Biochemist: The target is a toxin from Bifidobacterium simiarum, possibly just one domain of it, and the binder is a nanobody.
Target sequence: MNDHFIWFDSKFPWQVYLRIREDDVPAKILRSAYKHQLTTTDIIHAWRTSIGPIAVDDSREDAVYIFLGPKPHAMSWIELGVIFRNDIPIIAHAMKARPKYLRKAGLL
Starting nanobody: QVQLQESGGGLVQAGGSLKLSCTASGLSLGPFRMGWFRQIARKKREFVASISRSGSTTNYLDSVKGRFIISRDDAKNTLYLQMNSLKPEDTAVYYCAAVSPARYGVTESNVAYWGQGTQVTVSS

Structure prediction before any mutation:
Amino acid sequence: MNDHFIWFDSKFPWQVYLRIREDDVPAKILRSAYKHQLTTTDIIHAWRTSIGPIAVDDSREDAVYIFLGPKPHAMSWIELGVIFRNDIPIIAHAMKARPKYLRKAGLL
Amino acid sequence: QVQLQESGGGLVQAGGSLKLSCTASGLSLGPFRMGWFRQIARKKREFVASISRSGSTTNYLDSVKGRFIISRDDAKNTLYLQMNSLKPEDTAVYYCAAVSPARYGVTESNVAYWGQGTQVTVSS
């Protein structure tokens, strides 16, 4: 059970606290968010410039909110699955945005 | 289409009460700190009240503290502002605001989505 998407083991999480402005909320990025080979820079840029949430999966104990953010220097969108724990955003999923969510957001 | 829509404004006598509502469509309010701002004629828009994602932490402009109560009902996707003991100086256009989840402060520059505004007029 150590592979829960709410894993906060300091030995495993790739935690990126990028504070560009004093009022930025640091985000945690789980290992699972790297499955589709997006870089930390891509993920954080997409998060900070995201729209949404355009969908929510609340079928589990933690609601997963779907945000869409642009990929830097590209004509594509990144889909982010985000959980909030103690007001901290936890990015558990990141991939090229699926068409169903692009259509829901009016981007197709 | 993302939209925040305020309702419940109007004309009320001094000492009276109003309850404002802000309902979101195309957007889940769950990830957002929410706030109310107001614009008094010929003045800049000012912060009135804010509420955390969970609803456990609230903050108020000093002049409304003890009279106004912010609350949220995420199941109805709605933010509220109960305004009691209204004074003529509370006359303003009141705006609902959803603050970017990537920002701490409830400030105009951090607001991701604004409502259209609802007029509150308090007569003496």
Where is the site?

Structural biologist: It spans the target's E22–P26 loop, the stretch from W47 to V56, strand residues Y65, F67 and F84, and nearby D87. Numbering is sequential along each chain, with no antibody scheme. All structures and binding changes here are computed, not measured. Each design is compared with the parent, the best so far.

Biochemist: What is your verdict on R53S in the nanobody's CDR2?

Structural biologist: Unfavourable; predicted binding goes down. The arginine rests against target F84 and holds target D87 through a salt bridge and a backbone hydrogen bond. The serine design has no reliable pose, perhaps because it gives up that reach and charge.

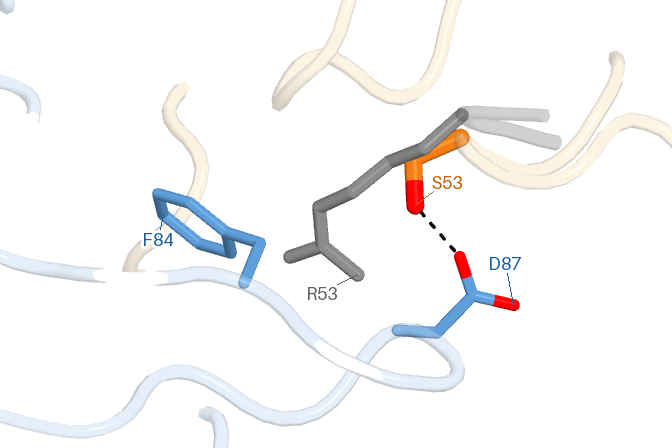
R53S near target F84 and D87, with the old side chain gray, the new one orange and target residues blue. These views use one predicted model apiece and draw its polar contacts as dashes; a bond that most other predictions lack is treated as absent in the text.

Biochemist: Does G30T+A102F+Y113V improve, impair or maintain binding?

Structural biologist: It likely impairs it greatly, leaving no dependable pose. In CDR3, A102 pairs backbones with target V25 and touches target W47, where phenylalanine may not fit. Binder G30 and Y113 have little contact, but their mutations could also be responsible.

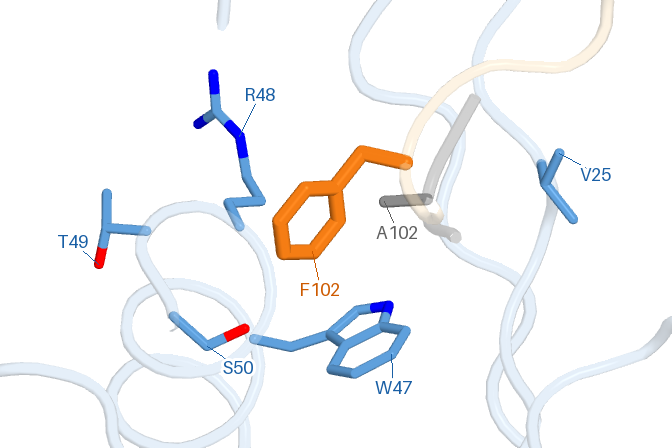
A102F beside target V25 and W47–S50.

Biochemist: What does P31R do to affinity?

Structural biologist: It reduces predicted affinity sharply. This CDR1 proline lies against target P53, Y65 and F84. The arginine design cannot be placed with confidence; a long, charged side chain probably suits that largely nonpolar patch poorly.

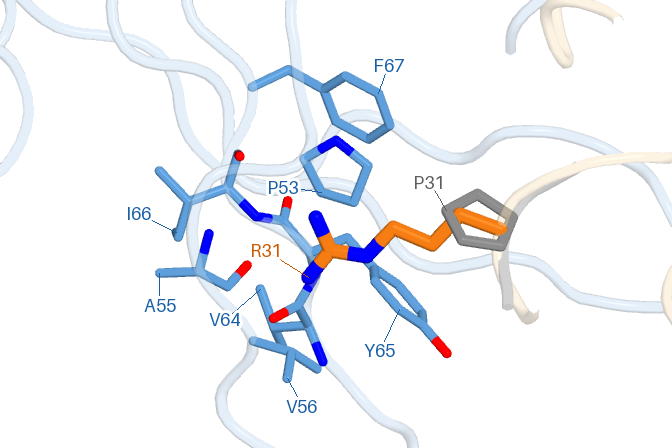
P31R overlaid on the parent's pose, near target P53, Y65 and F67.

Biochemist: True or false: S100N weakens binding.

Structural biologist: False, predicted binding becomes much stronger, and this is the new parent. The CDR3 serine has no consistent contact, whereas asparagine hydrogen-bonds to the backbone of target S50. Binder Y113 also gains a backbone partner in target P53, which binder P31 stops touching. The longer amide plausibly anchors CDR3 where serine falls short.

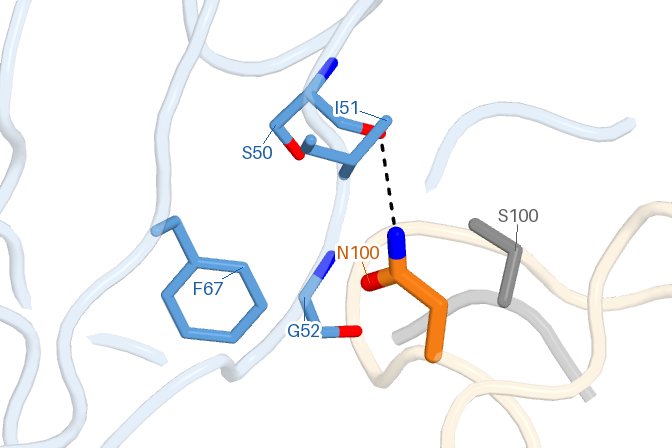
S100N beside target S50, I51, G52 and F67.

Biochemist: How do you rate N100G+Y104F+Y113Q?

Structural biologist: Very unfavourable; predicted binding plunges and the pose is uncertain. Glycine removes the amide that bonds to target S50, and phenylalanine removes a hydroxyl from Y104, which hydrogen-bonds to target R19. Glutamine replaces the ring lying on target P53. Any of these could matter.

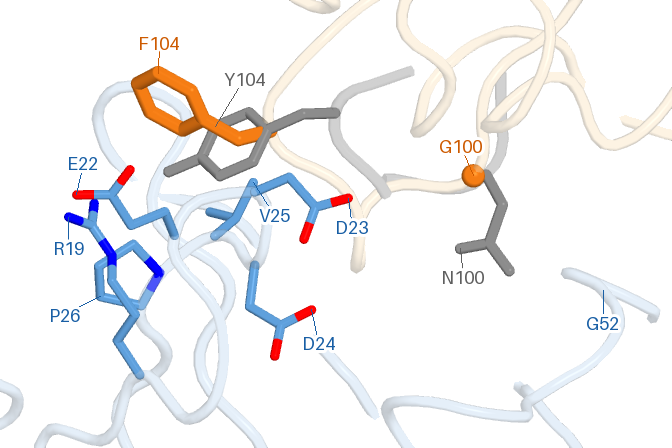
Y104F and N100G with target R19, E22–P26 and G52.

Biochemist: What is your estimate for R53Y+A102L+Y113N?

Structural biologist: It likely impairs binding severely, and no convincing pose emerges. Binder R53 only grazes target D87 in this parent. Leucine might crowd target W47, and asparagine might lose the tyrosine's hold on target P53, but the effects cannot be separated.

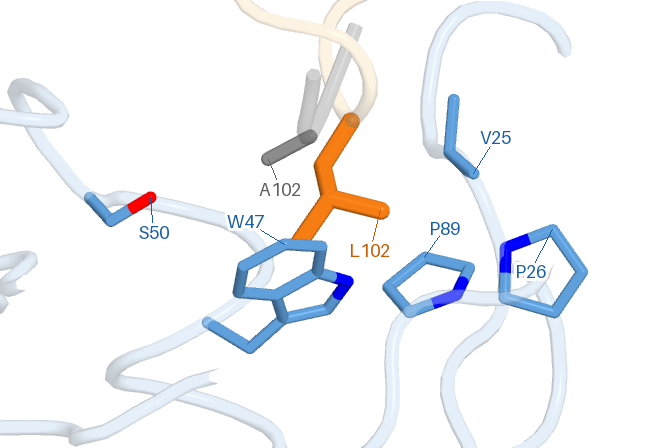
A102L overlaid on the parent's pose, near target V25, P26, W47 and S50.

Biochemist: How does P31D affect affinity?

Structural biologist: It greatly reduces modelled affinity, with no trustworthy pose. The proline sits on target Y65 and F84. Both charges now fare badly here, suggesting that those rings favor a nonpolar neighbor.

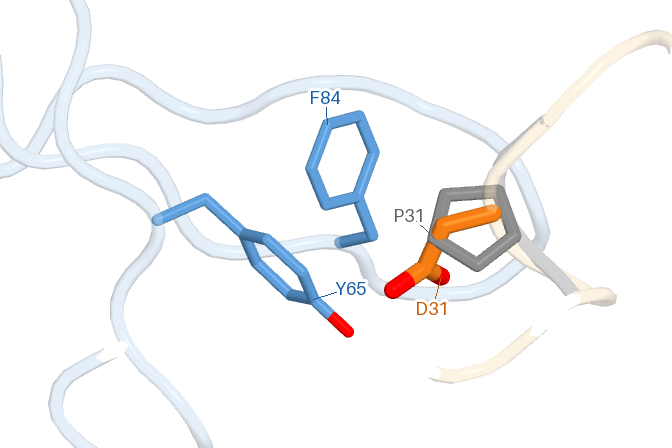
P31D overlaid on the parent's pose, beside target Y65 and F84.

Biochemist: Is it true that N100L makes a weaker binder?

Structural biologist: True, it is predicted to be far weaker, and its placement is unresolved. Leucine is close to asparagine in size, but its side chain cannot hydrogen-bond to the backbone of target S50. That points to the amide, more than bulk, as the useful feature.

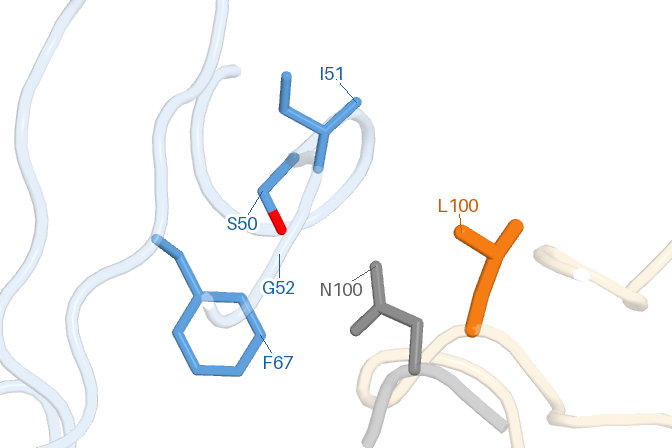
N100L beside target S50, I51, G52 and F67.

Biochemist: What is the verdict on L27M?

Structural biologist: Favourable; predicted binding goes up, making this the parent. The CDR1 leucine touches target V56 and Y65, while methionine lies across target P53, A55 and Y65. Its flexible, unbranched chain may follow this nonpolar surface more closely.

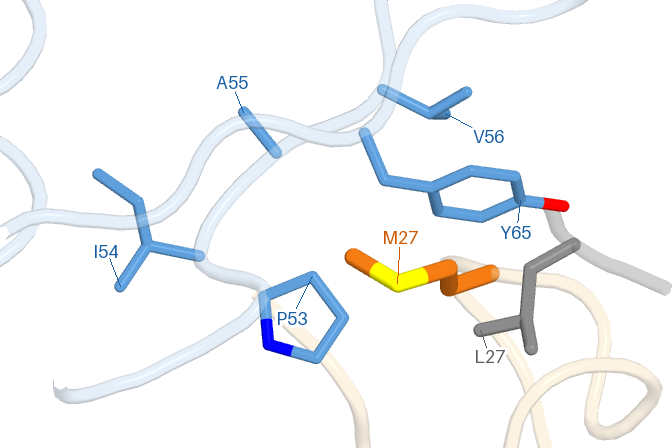
L27M against target P53–V56 and Y65.

Biochemist: Would you expect N110K to help, hurt or change nothing?

Structural biologist: It likely hurts a great deal. In CDR3, the asparagine's hydrogen bond to target D23 becomes a salt bridge, but binder G105 loses its backbone hydrogen bond to that same aspartate. Lysine may disturb a precise arrangement that charge attraction cannot replace.

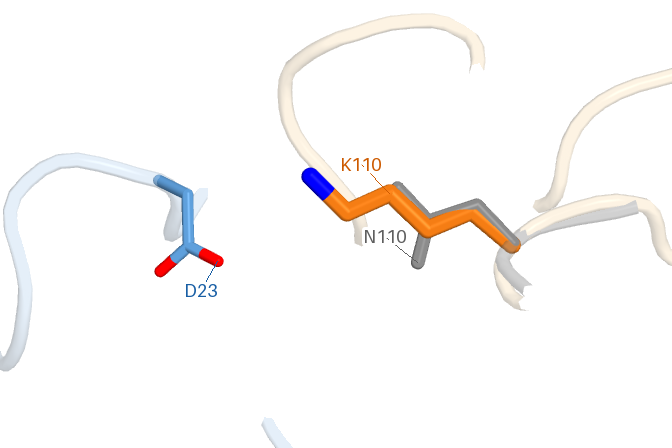
N110K beside target D23.

Biochemist: What happens to affinity with P101W?

Structural biologist: Predicted affinity falls steeply. Tryptophan keeps this CDR3 proline's contacts with target P53, F67 and F84 and adds Y65 and V82. However, binder P31 comes off target Y65, and binder R53 no longer lies against target D87. Despite some gains elsewhere, the large ring may displace its neighbors, or CDR3 may need proline's rigidity.

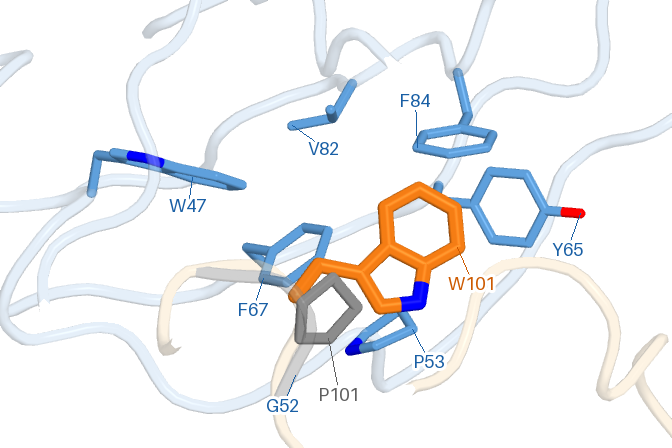
P101W among target P53, Y65, F67, V82 and F84.

Biochemist: True or false: F32N weakens binding.

Structural biologist: True, it is weaker in the prediction. The CDR1 phenylalanine rests on target P53, which asparagine hardly reaches. Aromatic rings pack well against proline, and a small amide is probably a poor substitute.

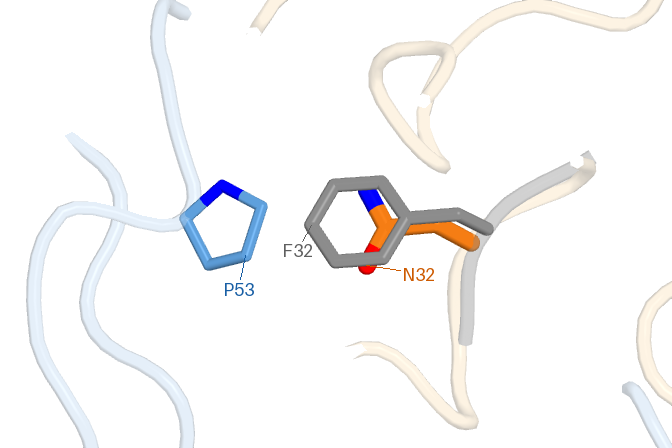
F32N beside target P53.

Biochemist: How would you judge R53I?

Structural biologist: Very unfavourable; computed binding drops far and no clear pose remains. In this parent the arginine contacts target F84 and forms both a salt bridge and a hydrogen bond with target D87. Isoleucine offers that aspartate no polar partner, which may explain the loss.

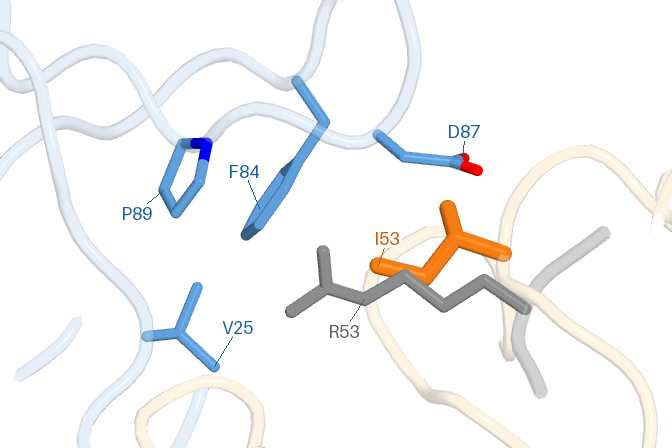
R53I near target V25, F84, D87 and P89.

Biochemist: Does R53K+N100D+A112V improve, impair or maintain binding?

Structural biologist: It likely impairs it badly, with no credible pose. Lysine keeps the charge facing target D87, and A112 only brushes target G52. I suspect the aspartate, which cannot donate asparagine's hydrogen bond to the target's S50 backbone, but this design does not isolate it.

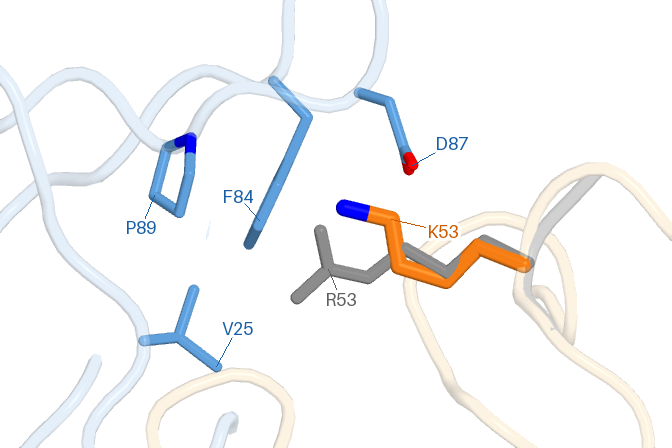
R53K overlaid on the parent's pose, near target V25, F84, D87 and P89.

Biochemist: What does P31V+R53S+G105R do to affinity?

Structural biologist: It raises predicted affinity, and all three mutations pass into the new parent. Valine keeps the contacts with target Y65 and F84. Serine gives up the salt bridge but still hydrogen-bonds to target D87. In CDR3, R105 retains glycine's backbone bond to target D23, lies against that residue and adds a salt bridge to target E22. Binder Y104 gains another bond to D23.

R53S alone hurts the starting design, so the new contacts on the acidic loop may offset it, though no single mutation can claim the credit.

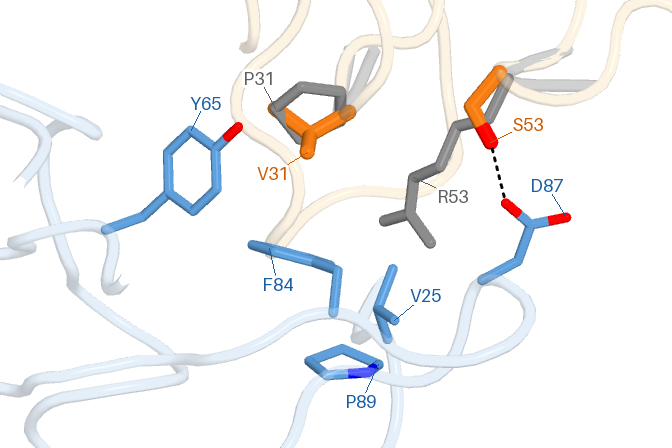
R53S and P31V with target V25, Y65, F84, D87 and P89.

Biochemist: Is it true that S28Y+P101I+Y104H makes a weaker binder?

Structural biologist: True, much weaker by prediction, and without a settled pose. Binder S28 scarcely meets target Y65, but P101 sits among target P53, F67 and F84, and Y104 covers target D23–P26. Changing those two could disrupt both surfaces, although each mutation's share is unknown.

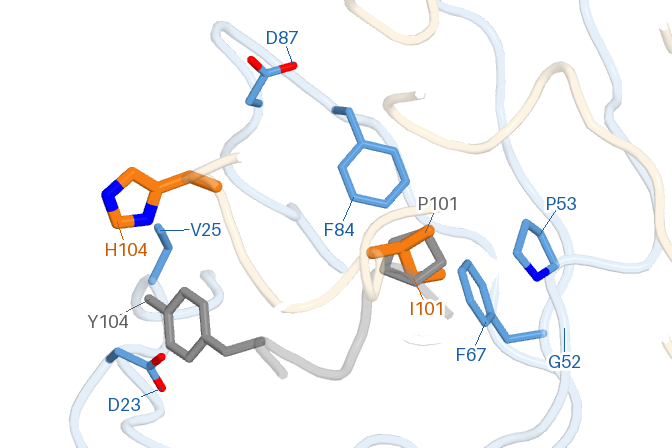
P101I and Y104H with target D23, V25, P53, F67 and F84.

Biochemist: What is your verdict on R33Q+Y104W+R105T?

Structural biologist: Unfavourable; predicted binding declines. Glutamine loses a marginal contact with target V25, while tryptophan keeps the tyrosine's contacts and adds a hydrogen bond to the target's D24 backbone. Threonine bonds to target D23 but loses the salt bridge to E22, and binder R103 loses its bridge to target D24. The missing charge pairs may outweigh the added hydrogen bonds.

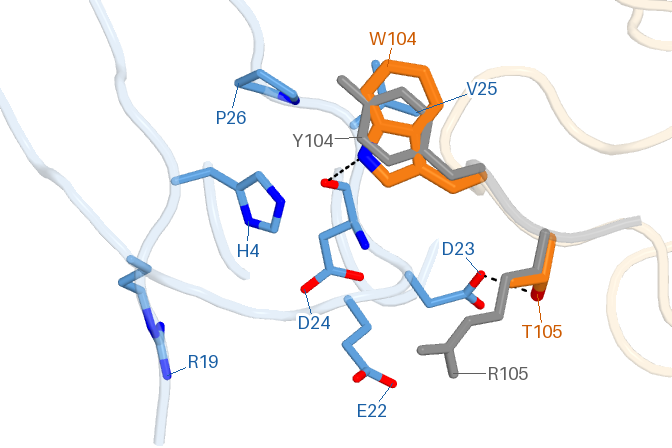
Y104W and R105T beside target R19 and E22–P26.

Biochemist: What do you expect from R103W+A112H+Y113I?

Structural biologist: It likely impairs binding heavily, leaving the pose in doubt. Tryptophan cannot reproduce R103's salt bridge to target D24, and isoleucine lacks the hydroxyl Y113 can offer the target's P53 backbone. Histidine adds bulk near target G52. All three are possible causes.

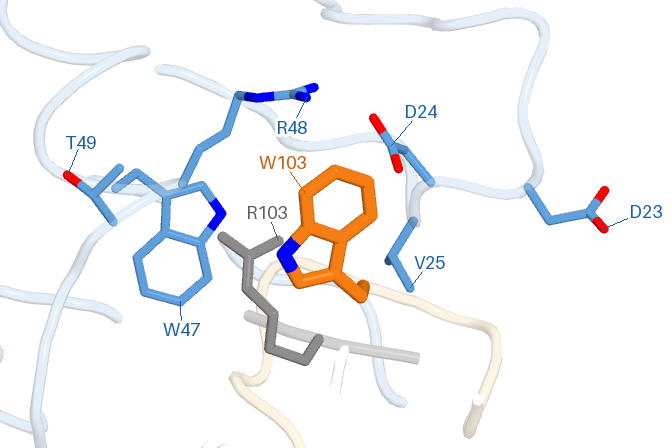
R103W near target D23–V25 and W47–T49.

Biochemist: Which design is best overall?

Structural biologist: The one carrying L27M+P31V+R53S+S100N+G105R. It is predicted to bind far better than the start, with a confidently modelled interface.
Final nanobody: QVQLQESGGGLVQAGGSLKLSCTASGMSLGVFRMGWFRQIARKKREFVASISSSGSTTNYLDSVKGRFIISRDDAKNTLYLQMNSLKPEDTAVYYCAAVNPARYRVTESNVAYWGQGTQVTVSS

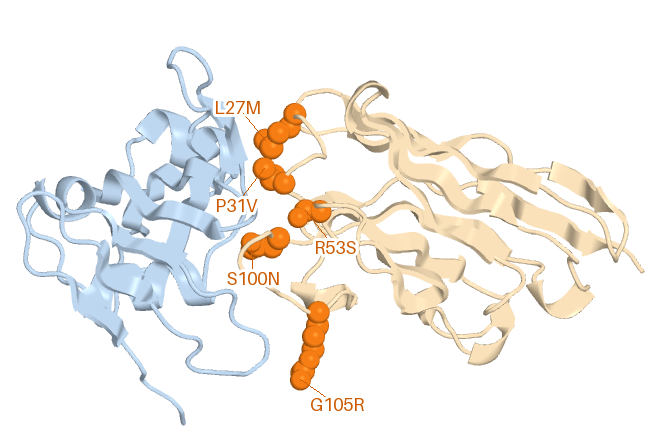
The final complex, with the target pale blue, the binder pale orange and side chains that differ from the start as orange spheres.

Biochemist: So what does this target want from a binder?

Structural biologist: The predictions favor a CDR3 that reaches the target's backbone. Binder N100 bonds to target S50, the clearest single gain, while Y113 bonds to P53, A102 to V25 and Y104 to D23. At the acidic loop, they favor binder R103 and R105 pairing with target D24 and E22, and a neutral N110 at target D23.

On the nonpolar face around target P53, Y65, F67 and F84, they favor binder M27, F32, P101 and a compact, uncharged residue at 31. Binder position 53 seems to need a hydrogen-bonding partner for target D87, either arginine or, in the final combination, serine.

They argue against charge at binder position 31, leucine at 100, tryptophan at 101, asparagine at 32, isoleucine at 53 and lysine at 110. Bulk at 102 is also suspect, though it appears only alongside other mutations. An extra contact seems to pay only when the neighboring ones survive.